# Tuning a minibinder against a GCN5-like N-acetyltransferase

The target is a GCN5-like N-acetyltransferase from Mesorhizobium: MNRIRAMIEQDVASASRLLGDSWRRTYAPIMGAETTARLSDDKHSPERLAAELRDDNKMSFVAERPDGSIAGYAMAAMDEKGDVMLDRLHVDKSEFGSGLATDMLHAVLAAHAGIASIALEVIEGNDRAIAFYRKHGFEVVEKRAAAHGVGGHASLIMRRVLSRA

The starting design is a 79-residue minibinder: SREKFIRKLRELYRQFVEALREFLRAFRRAVRSGNEDDLENLLALFVLMVFNYIRVVRRAVRKAAKDDDDDDERRRRRH

Predicted complex (target, then binder):
Amino acid sequence: MNRIRAMIEQDVASASRLLGDSWRRTYAPIMGAETTARLSDDKHSPERLAAELRDDNKMSFVAERPDGSIAGYAMAAMDEKGDVMLDRLHVDKSEFGSGLATDMLHAVLAAHAGIASIALEVIEGNDRAIAFYRKHGFEVVEKRAAAHGVGGHASLIMRRVLSRA
Amino acid sequence: SREKFIRKLRELYRQFVEALREFLRAFRRAVRSGNEDDLENLLALFVLMVFNYIRVVRRAVRKAAKDDDDDDERRRRRH
């Protein structure tokens, strides 16, 4: 079974490849293959991911297969107010429908136990991601116009309010 | 300030203790039922919870140190 754990330096190259593959699959139909590749190379270079491991505003997670390969990646970032954004959640294509994305979301939430809410930003055309997050209690709370959105496309801010006793 | 930093540490501790209590309740249920997969998953989640607690404490310490440096810089400029 896949083991979800904190990301380490040794995972950087594999995580970078997984993010590039996932972005190409998800965003090339929306933004074009060349734009997608350029943005992904900038955002998910090994150097960028390694720097994020050293940034204590950020926490990175991987799902490790029994053979040691990486099947999933997530990253949550905390702003100056202490509010948490789920910046990235990606699983390998082989894990579609396996429940791994759900398990990774649960791991992110478990690590941040006690927070009042968690938010994320998703491009408006990514209907599969929007449906996934709605299923998990996220609701759209804001729409950002294309001028201010990801890659020049309109996006949605989705938020999940977390239960209290 | 020092008071703000101590308040932040207390809040982080309180949040962690609440999370730990919830973890222990779930862990006891899994032990009672003998469900080994649940036990393994809970232990993995516990490790992540501890890792995050260490990270947010480090973040609070770093922020407090930066605030002290900024205050010292302002004092030197106010001759």
């Amino acid at each position: 079974m896949n083991r979800i754990r904190a990301m380490i330096e040794q995972d950087v190259a594999s995580a970078s490849r997984l993010l590039g593959d996932s972005w190409r699959r998800t965003y090339a139909p929306i933004m074009g293959a060349e734009t997608t590749a350029r943005l992904s190379d900038d955002k998910h270079s090994p150097e960028r991911l390694a720097a994020e491991l050293r940034d204590d505003n950020k926490m990175s997670f991987v799902a490790e297969r029994p053979d040691g390969s990486i099947a999933g990646y997530a990253m949550a970032a905390m702003d100056e107010k202490g509010d948490v954004m789920l910046d990235r959640l990606h699983v390998d294509k082989s894990e579609f429908g396996s429940g791994l994305a759900t398990d990774m979301l649960h791991a992110v939430l478990a690590a941040h136990a006690g927070i009042a809410s968690i938010a994320l930003e998703v491009i408006e055309g990514n209907d599969r991601a929007i449906a996934f997050y709605r299923k998990h209690g996220f609701e759209v709370v804001e729409k950002r116009a294309a001028a201010h959105g990801v890659g020049g496309h309109a996006s949605l801010i989705m938020r999940r309010v977390l239960s209290r006793a | 300030s020092r008071e703000k930093f101590i308040r932040k540490l207390r809040e982080l501790y309180r949040q962690f203790v609440e999370a730990l209590r919830e973890f222990l309740r779930a862990f006891r249920r899994a032990v009672r039922s003998g469900n080994e997969d649940d036990l393994e998953n809970l232990l993995a989640l516990f490790v992540l919870m501890v890792f995050n607690y260490i990270r947010v404490v480090r973040r609070a310490v770093r922020k407090a140190a930066k605030d002290d440096d900024d205050d010292d810089e302002r004092r030197r400029r106010r001759h």

Every structure here, and every gain, loss or tie in binding, is a computed estimate rather than a measurement.

## The binder's second helix and the target's D56

The first mutant combines F51->V, R55->F and R59->M. The binder's F51 rests against the target's A6 and M59. Its R55 hydrogen-bonds to the target's H112 and D56 backbone, and its R59 to the target's N57 and D79 backbone. The mutant's affinity is estimated to be far lower than that of the parent sequence, here the starting design. The model cannot place it reliably. Losing both arginines' hydrogen bonds along with an aromatic ring may be too much, though no single swap can be blamed.

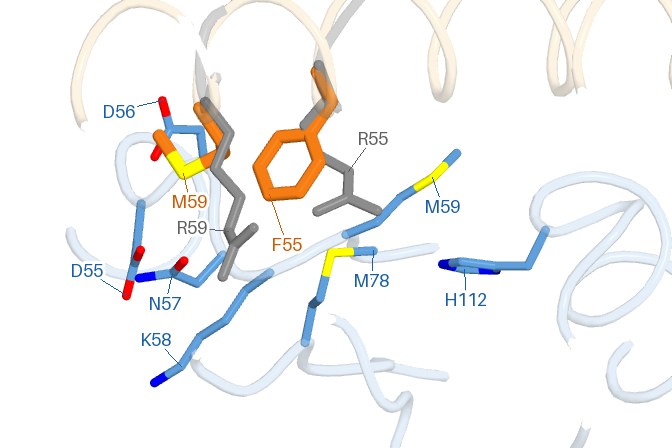
R55->F and R59->M, laid onto the parent's pose near the target's D56, N57 and M78, with old side chains gray, new ones orange and target residues blue. In every panel, a dashed line is a polar contact in that particular model; the text follows the consensus of the predictions, so the two can differ.

## Beside the target's A113

A19->I changes a residue in the binder's first helix that only grazes the target's A113. From what the model says, the swap likely diminishes binding. Isoleucine does make fuller contact with A113, but its branched bulk may crowd this spot.

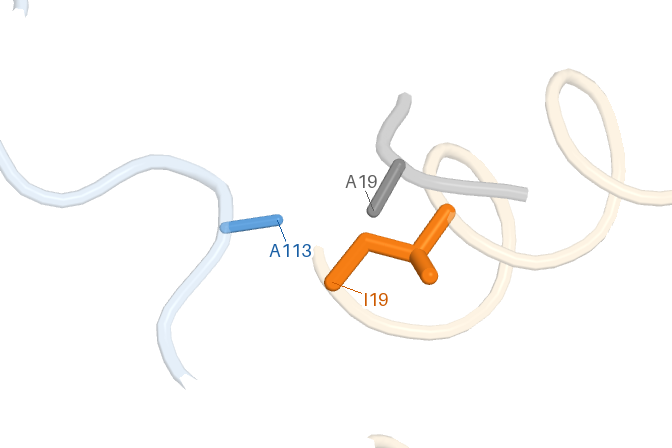
A19->I beside the target's A113.

A19->G removes that same alanine's methyl group. The glycine form is predicted to perform better than the parent sequence, and it becomes the new parent. G19 still only grazes the target's A113, but the binder's Q15 now reaches the target's G114. Together with the isoleucine result, this suggests that less bulk lets the first helix settle against the target's loop.

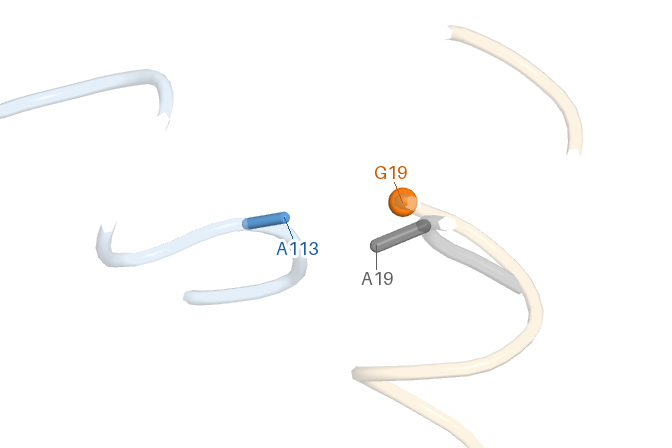
A19->G beside the target's A113.

## Along the second helix

The next mutant pairs L48->A with R58->Q. The binder's L48 nestles among the target's R5, A6, M59 and F61, while its R58 just brushes the target's D56. The pair is likely a major setback, and no dependable pose emerges. The leucine is the stronger suspect, since alanine would leave its largely hydrophobic site underfilled.

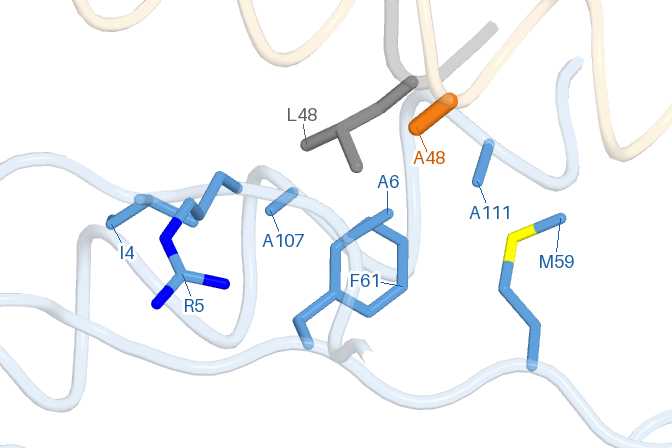
L48->A among the target's R5, A6, M59 and F61.

K63->E reverses the charge of a binder lysine that hydrogen-bonds to the backbone of the target's E80. The swap is thought to leave the binder less able to bind. Glutamate makes no lasting contact, probably because it cannot donate that hydrogen bond and is repelled by E80.

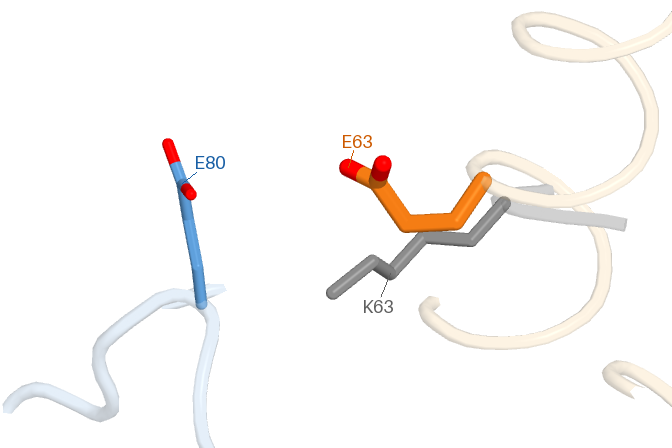
K63->E near the target's E80.

E11->K and N52->V come together. The binder's E11 is off the interface, while its N52 touches the target's M59, A111 and H112 and hydrogen-bonds to the A111 backbone. Relative to the parent sequence, the pair is likely detrimental to binding. K11 stays clear of the target. V52 keeps A111 and H112 but loses M59 and the hydrogen bond, and neighboring contacts shift. Asparagine's amide plausibly satisfies a backbone group that valine cannot.

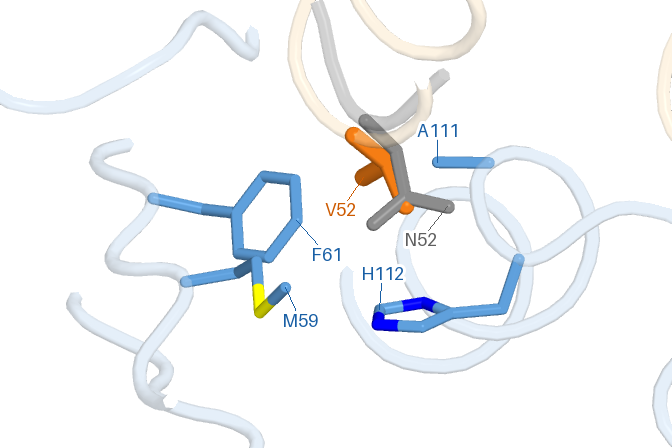
N52->V near the target's M59, A111 and H112.

## Near the target's R3 and E80

A44->D and K63->R flank the second helix's contact stretch. The binder's A44 skims the target's I4, and its K63 bonds to the target's E80 backbone. This mutant's affinity is estimated to be higher than the parent's, so both swaps carry forward. D44 forms a salt bridge with the target's R3, while R63 only brushes the target's N57 and E80. The new charge pair is the more visible explanation, though neither swap is tested alone.

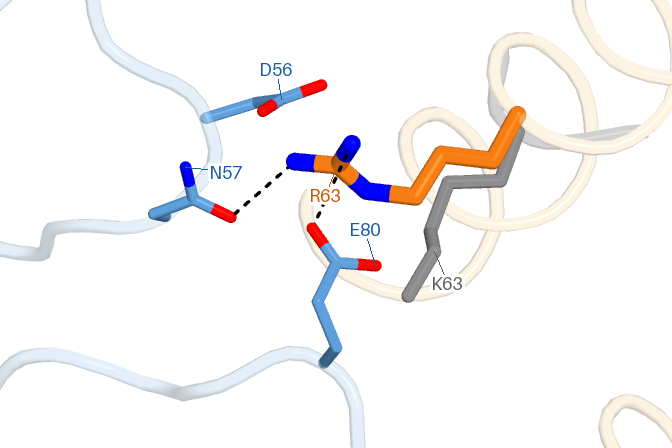
K63->R near the target's D56, N57 and E80.

F51->V returns, now with R59->K. The binder's F51 covers the target's A6 and M59. Its R59 lies along the target's D56, N57 and M78, bonding to N57 and the D79 backbone. The model suggests that these swaps weaken binding. V51 loses A6, and K59 keeps only the N57 bond. Valine lacks the ring's reach, and lysine lacks arginine's broad, multi-donor tip, so either could contribute.

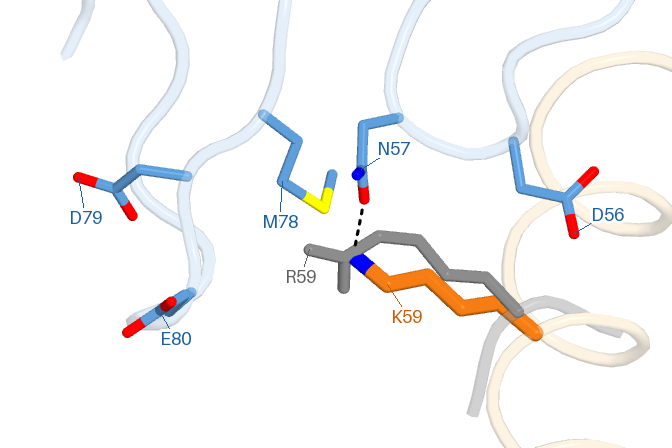
R59->K near the target's N57, M78 and D79.

Next come G19->N, in light contact with the target's A113, and R63->F, in light contact with the target's N57 and E80. This form is predicted to perform far worse than the parent sequence. N19 gains a hydrogen bond to the A113 backbone and F63 merely grazes E80, while the binder's L45 and M49 lose the target's A110 and A113, respectively. Crowding at position 19 would fit the earlier results, but the lost positive charge may matter too.

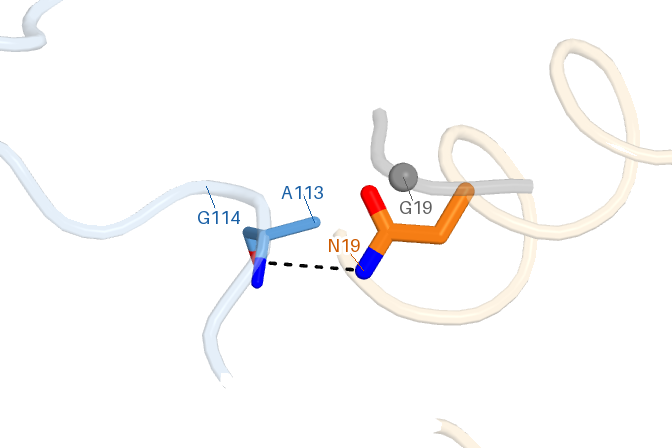
G19->N beside the target's A113 and G114.

D44->E, R62->F and R63->A alter the binder's salt bridges to the target's R3 and D56 and its light touch on the target's N57 and E80, respectively. The combination is likely a large setback. E44 keeps its bridge, F62 hardly meets D56, and A63 loses contact. The binder's R58 takes over the D56 bridge, so the contacts do not readily explain a drop this large.

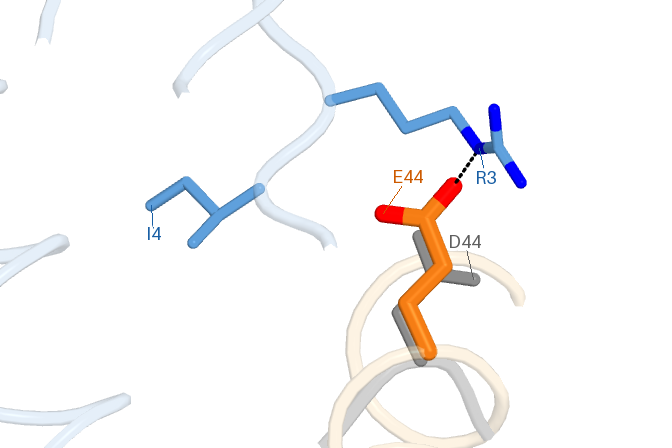
D44->E near the target's R3 and I4.

## The target's strands and adjoining loop

L48->Y replaces the binder leucine seated against the target's R5, A6, M59 and F61, and R63->I replaces the arginine near the target's E80. The mutant is thought to be much less able to bind, and its position on the target is uncertain. Tyrosine may be too large and polar where alanine seemed too small, although both leucine swaps come with a second change.

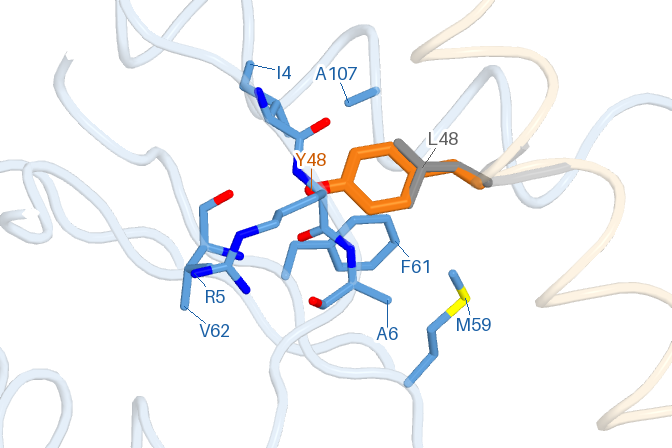
L48->Y, laid onto the parent's pose among the target's R5, A6, M59 and F61.

Three conservative swaps follow: L24->I, R55->K and R62->K. The binder's L24 makes no target contact, its R55 lies against the target's D56 and K58 and bonds to the D56 backbone, and its R62 forms a salt bridge with D56. Together they are likely very detrimental to binding. K62 keeps the bridge, but K55 bonds to the backbones of the target's D55 and K58 instead, and the binder's R59 slips off D56. Charge alone may not be enough at position 55, though I24 could also disturb the binder's own fold.

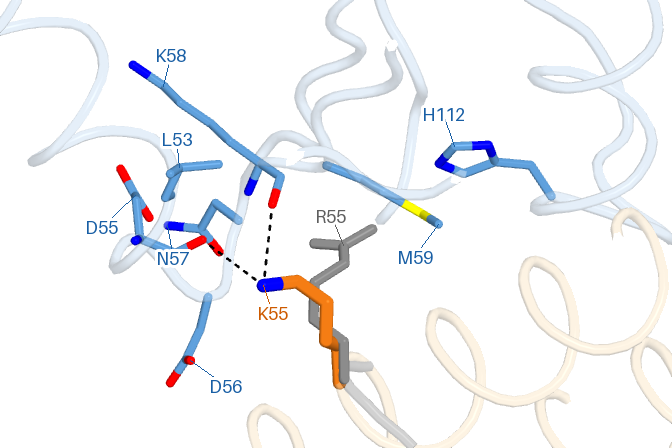
R55->K near the target's D55, D56 and K58.

R62->F now appears alone, replacing the arginine paired with the target's D56. Its affinity is estimated to be close to the parent's, and the parent stays. F62 makes no stable contact, but the binder's R58 again picks up D56, which probably compensates. The earlier triple mutant's large drop therefore seems to involve its swaps at 44 or 63.

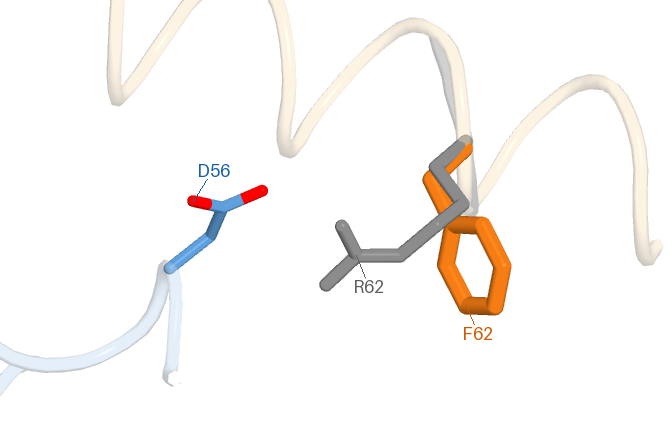
R62->F near the target's D56.

## The target's A107 to G114 stretch

E18->R, R21->A and M49->F arrive together. The binder's E18 grazes the target's G114 and S163, its R21 has no partner, and its M49 touches the target's A113. From what the model says, the trio likely enhances binding, and all three join the parent sequence. R18 hydrogen-bonds to the G114 backbone, F49 spans the target's A111 and A113, and the binder's F23 now meets the target's A110. A21 stays off the interface. A long hydrogen-bond donor and a broad ring plausibly suit this surface of small residues, but the credit cannot be divided.

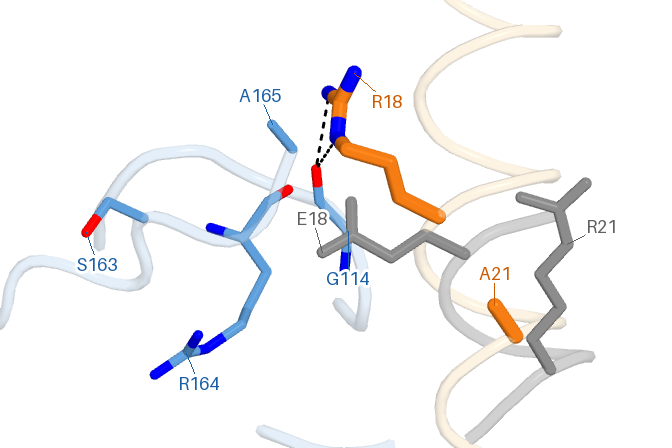
E18->R and R21->A, with the target's G114 and S163.

L45->H changes a binder residue lying against the target's A107 and A110, and R62->N changes the partner of the target's D56. This form is predicted to perform on a par with the parent sequence and is not kept. H45 retains both alanines and adds the target's H106, while N62 hydrogen-bonds to D56. Each replacement seems to do enough of the old job.

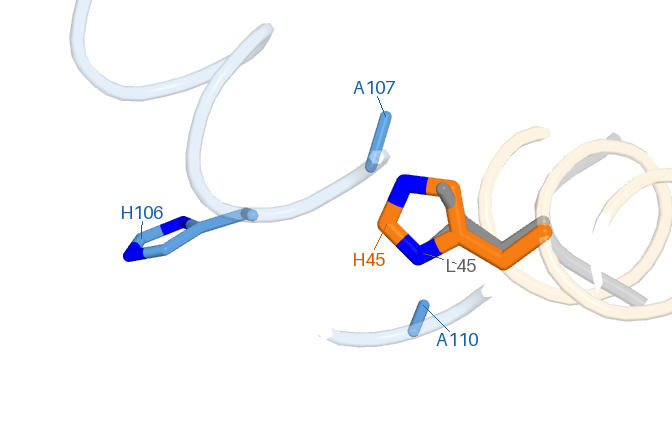
L45->H against the target's H106, A107 and A110.

The next mutant carries E22->Q, N41->R and L43->A. The binder's E22 skims the target's A113 and G114, and the other two make no sustained contact. The set is likely a wash for binding, so the parent is unchanged. Q22 skims the same residues while R41 and A43 remain unengaged, suggesting that these positions contribute little.

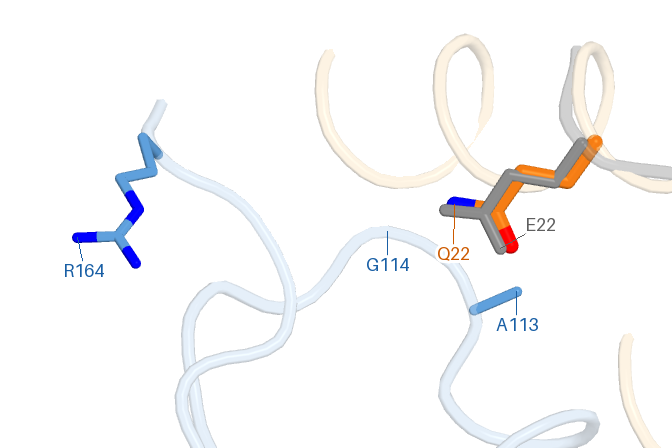
E22->Q near the target's A113 and G114.

F23->E and F49->W replace the binder's rings against the target's A110 and against its A111 and A113, respectively. The pair is thought to leave the binder far less able to bind. E23 loses contact, W49 keeps both alanines, and the binder's R55 shifts its backbone bonding. A charge probably suits this hydrophobic patch poorly, though tryptophan's bulk may add to the cost.

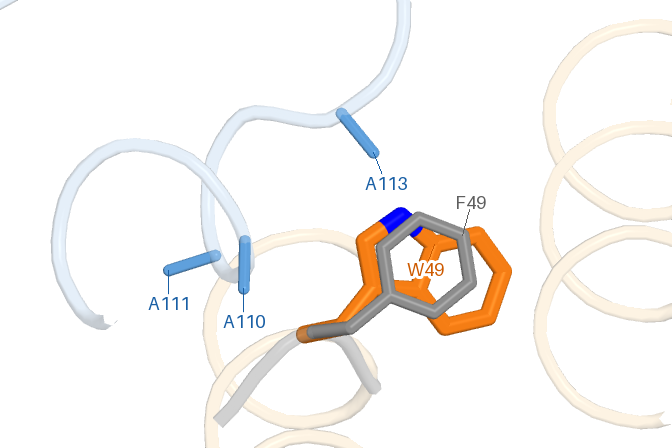
F49->W beside the target's A110, A111 and A113.

F23->Y adds a hydroxyl to the ring on the target's A110. It comes with R63->A, at an arginine that in the current parent bonds to the target's N57 and forms a salt bridge with E80. Relative to that parent, the pair is likely detrimental to binding. Y23 keeps A110 and hydrogen-bonds to its backbone, while A63 touches nothing. The arginine's lost contacts are the likelier cause, though tyrosine is not tested alone.

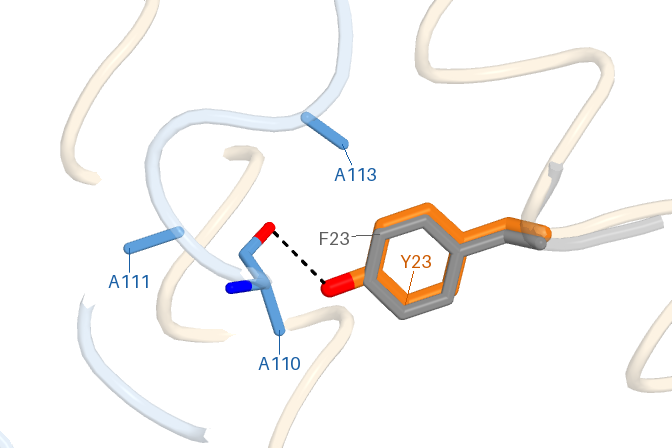
F23->Y near the target's A110, A111 and A113.

## The whole interface

The best design carries E18->R, A19->G, R21->A, A44->D, M49->F and K63->R. It is predicted to bind far better than the start, with a confidently modelled interface: SREKFIRKLRELYRQFVRGLAEFLRAFRRAVRSGNEDDLENLLDLFVLFVFNYIRVVRRAVRRAAKDDDDDDERRRRRH

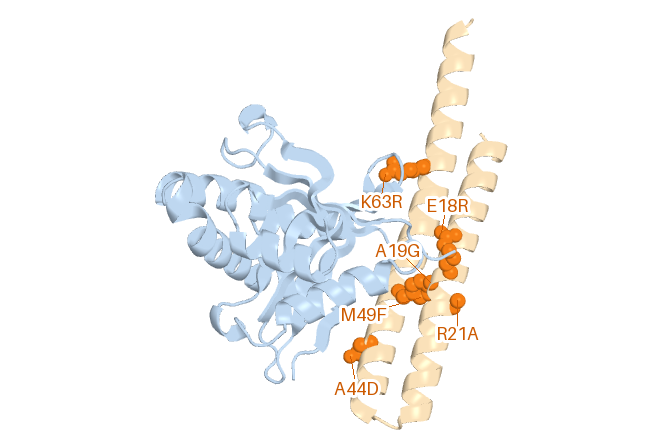
The final complex, with the target pale blue, the binder pale orange and side chains that differ from the start as orange spheres.

The predictions favor a hydrophobic center. The binder's L48 and F51 cover the target's strands around A6 and M59, its V56 meets M78, and its F23, L45 and F49 cover the target's alanines from A107 to A113. Within that center, the binder's N52 supplies an amide for the target's A111 backbone.

Around it, the predictions favor well-placed polar groups: an aspartate at binder position 44 for the target's R3, an arginine at 18 for the G114 backbone, and arginines at 55, 59 and 63 for the target's D56, N57, D79 and E80. Glycine at 19 appears to let the first helix sit close. Position 62 is flexible, and 22, 41, 43 and 45 tolerate the combinations tried.

The clearest things to avoid are bulk at binder position 19 and a negative charge at 63. Combined swaps also argue against resizing L48, shrinking F51, putting valine at 52 or glutamate at 23, and trading R55 or R59 even for lysine.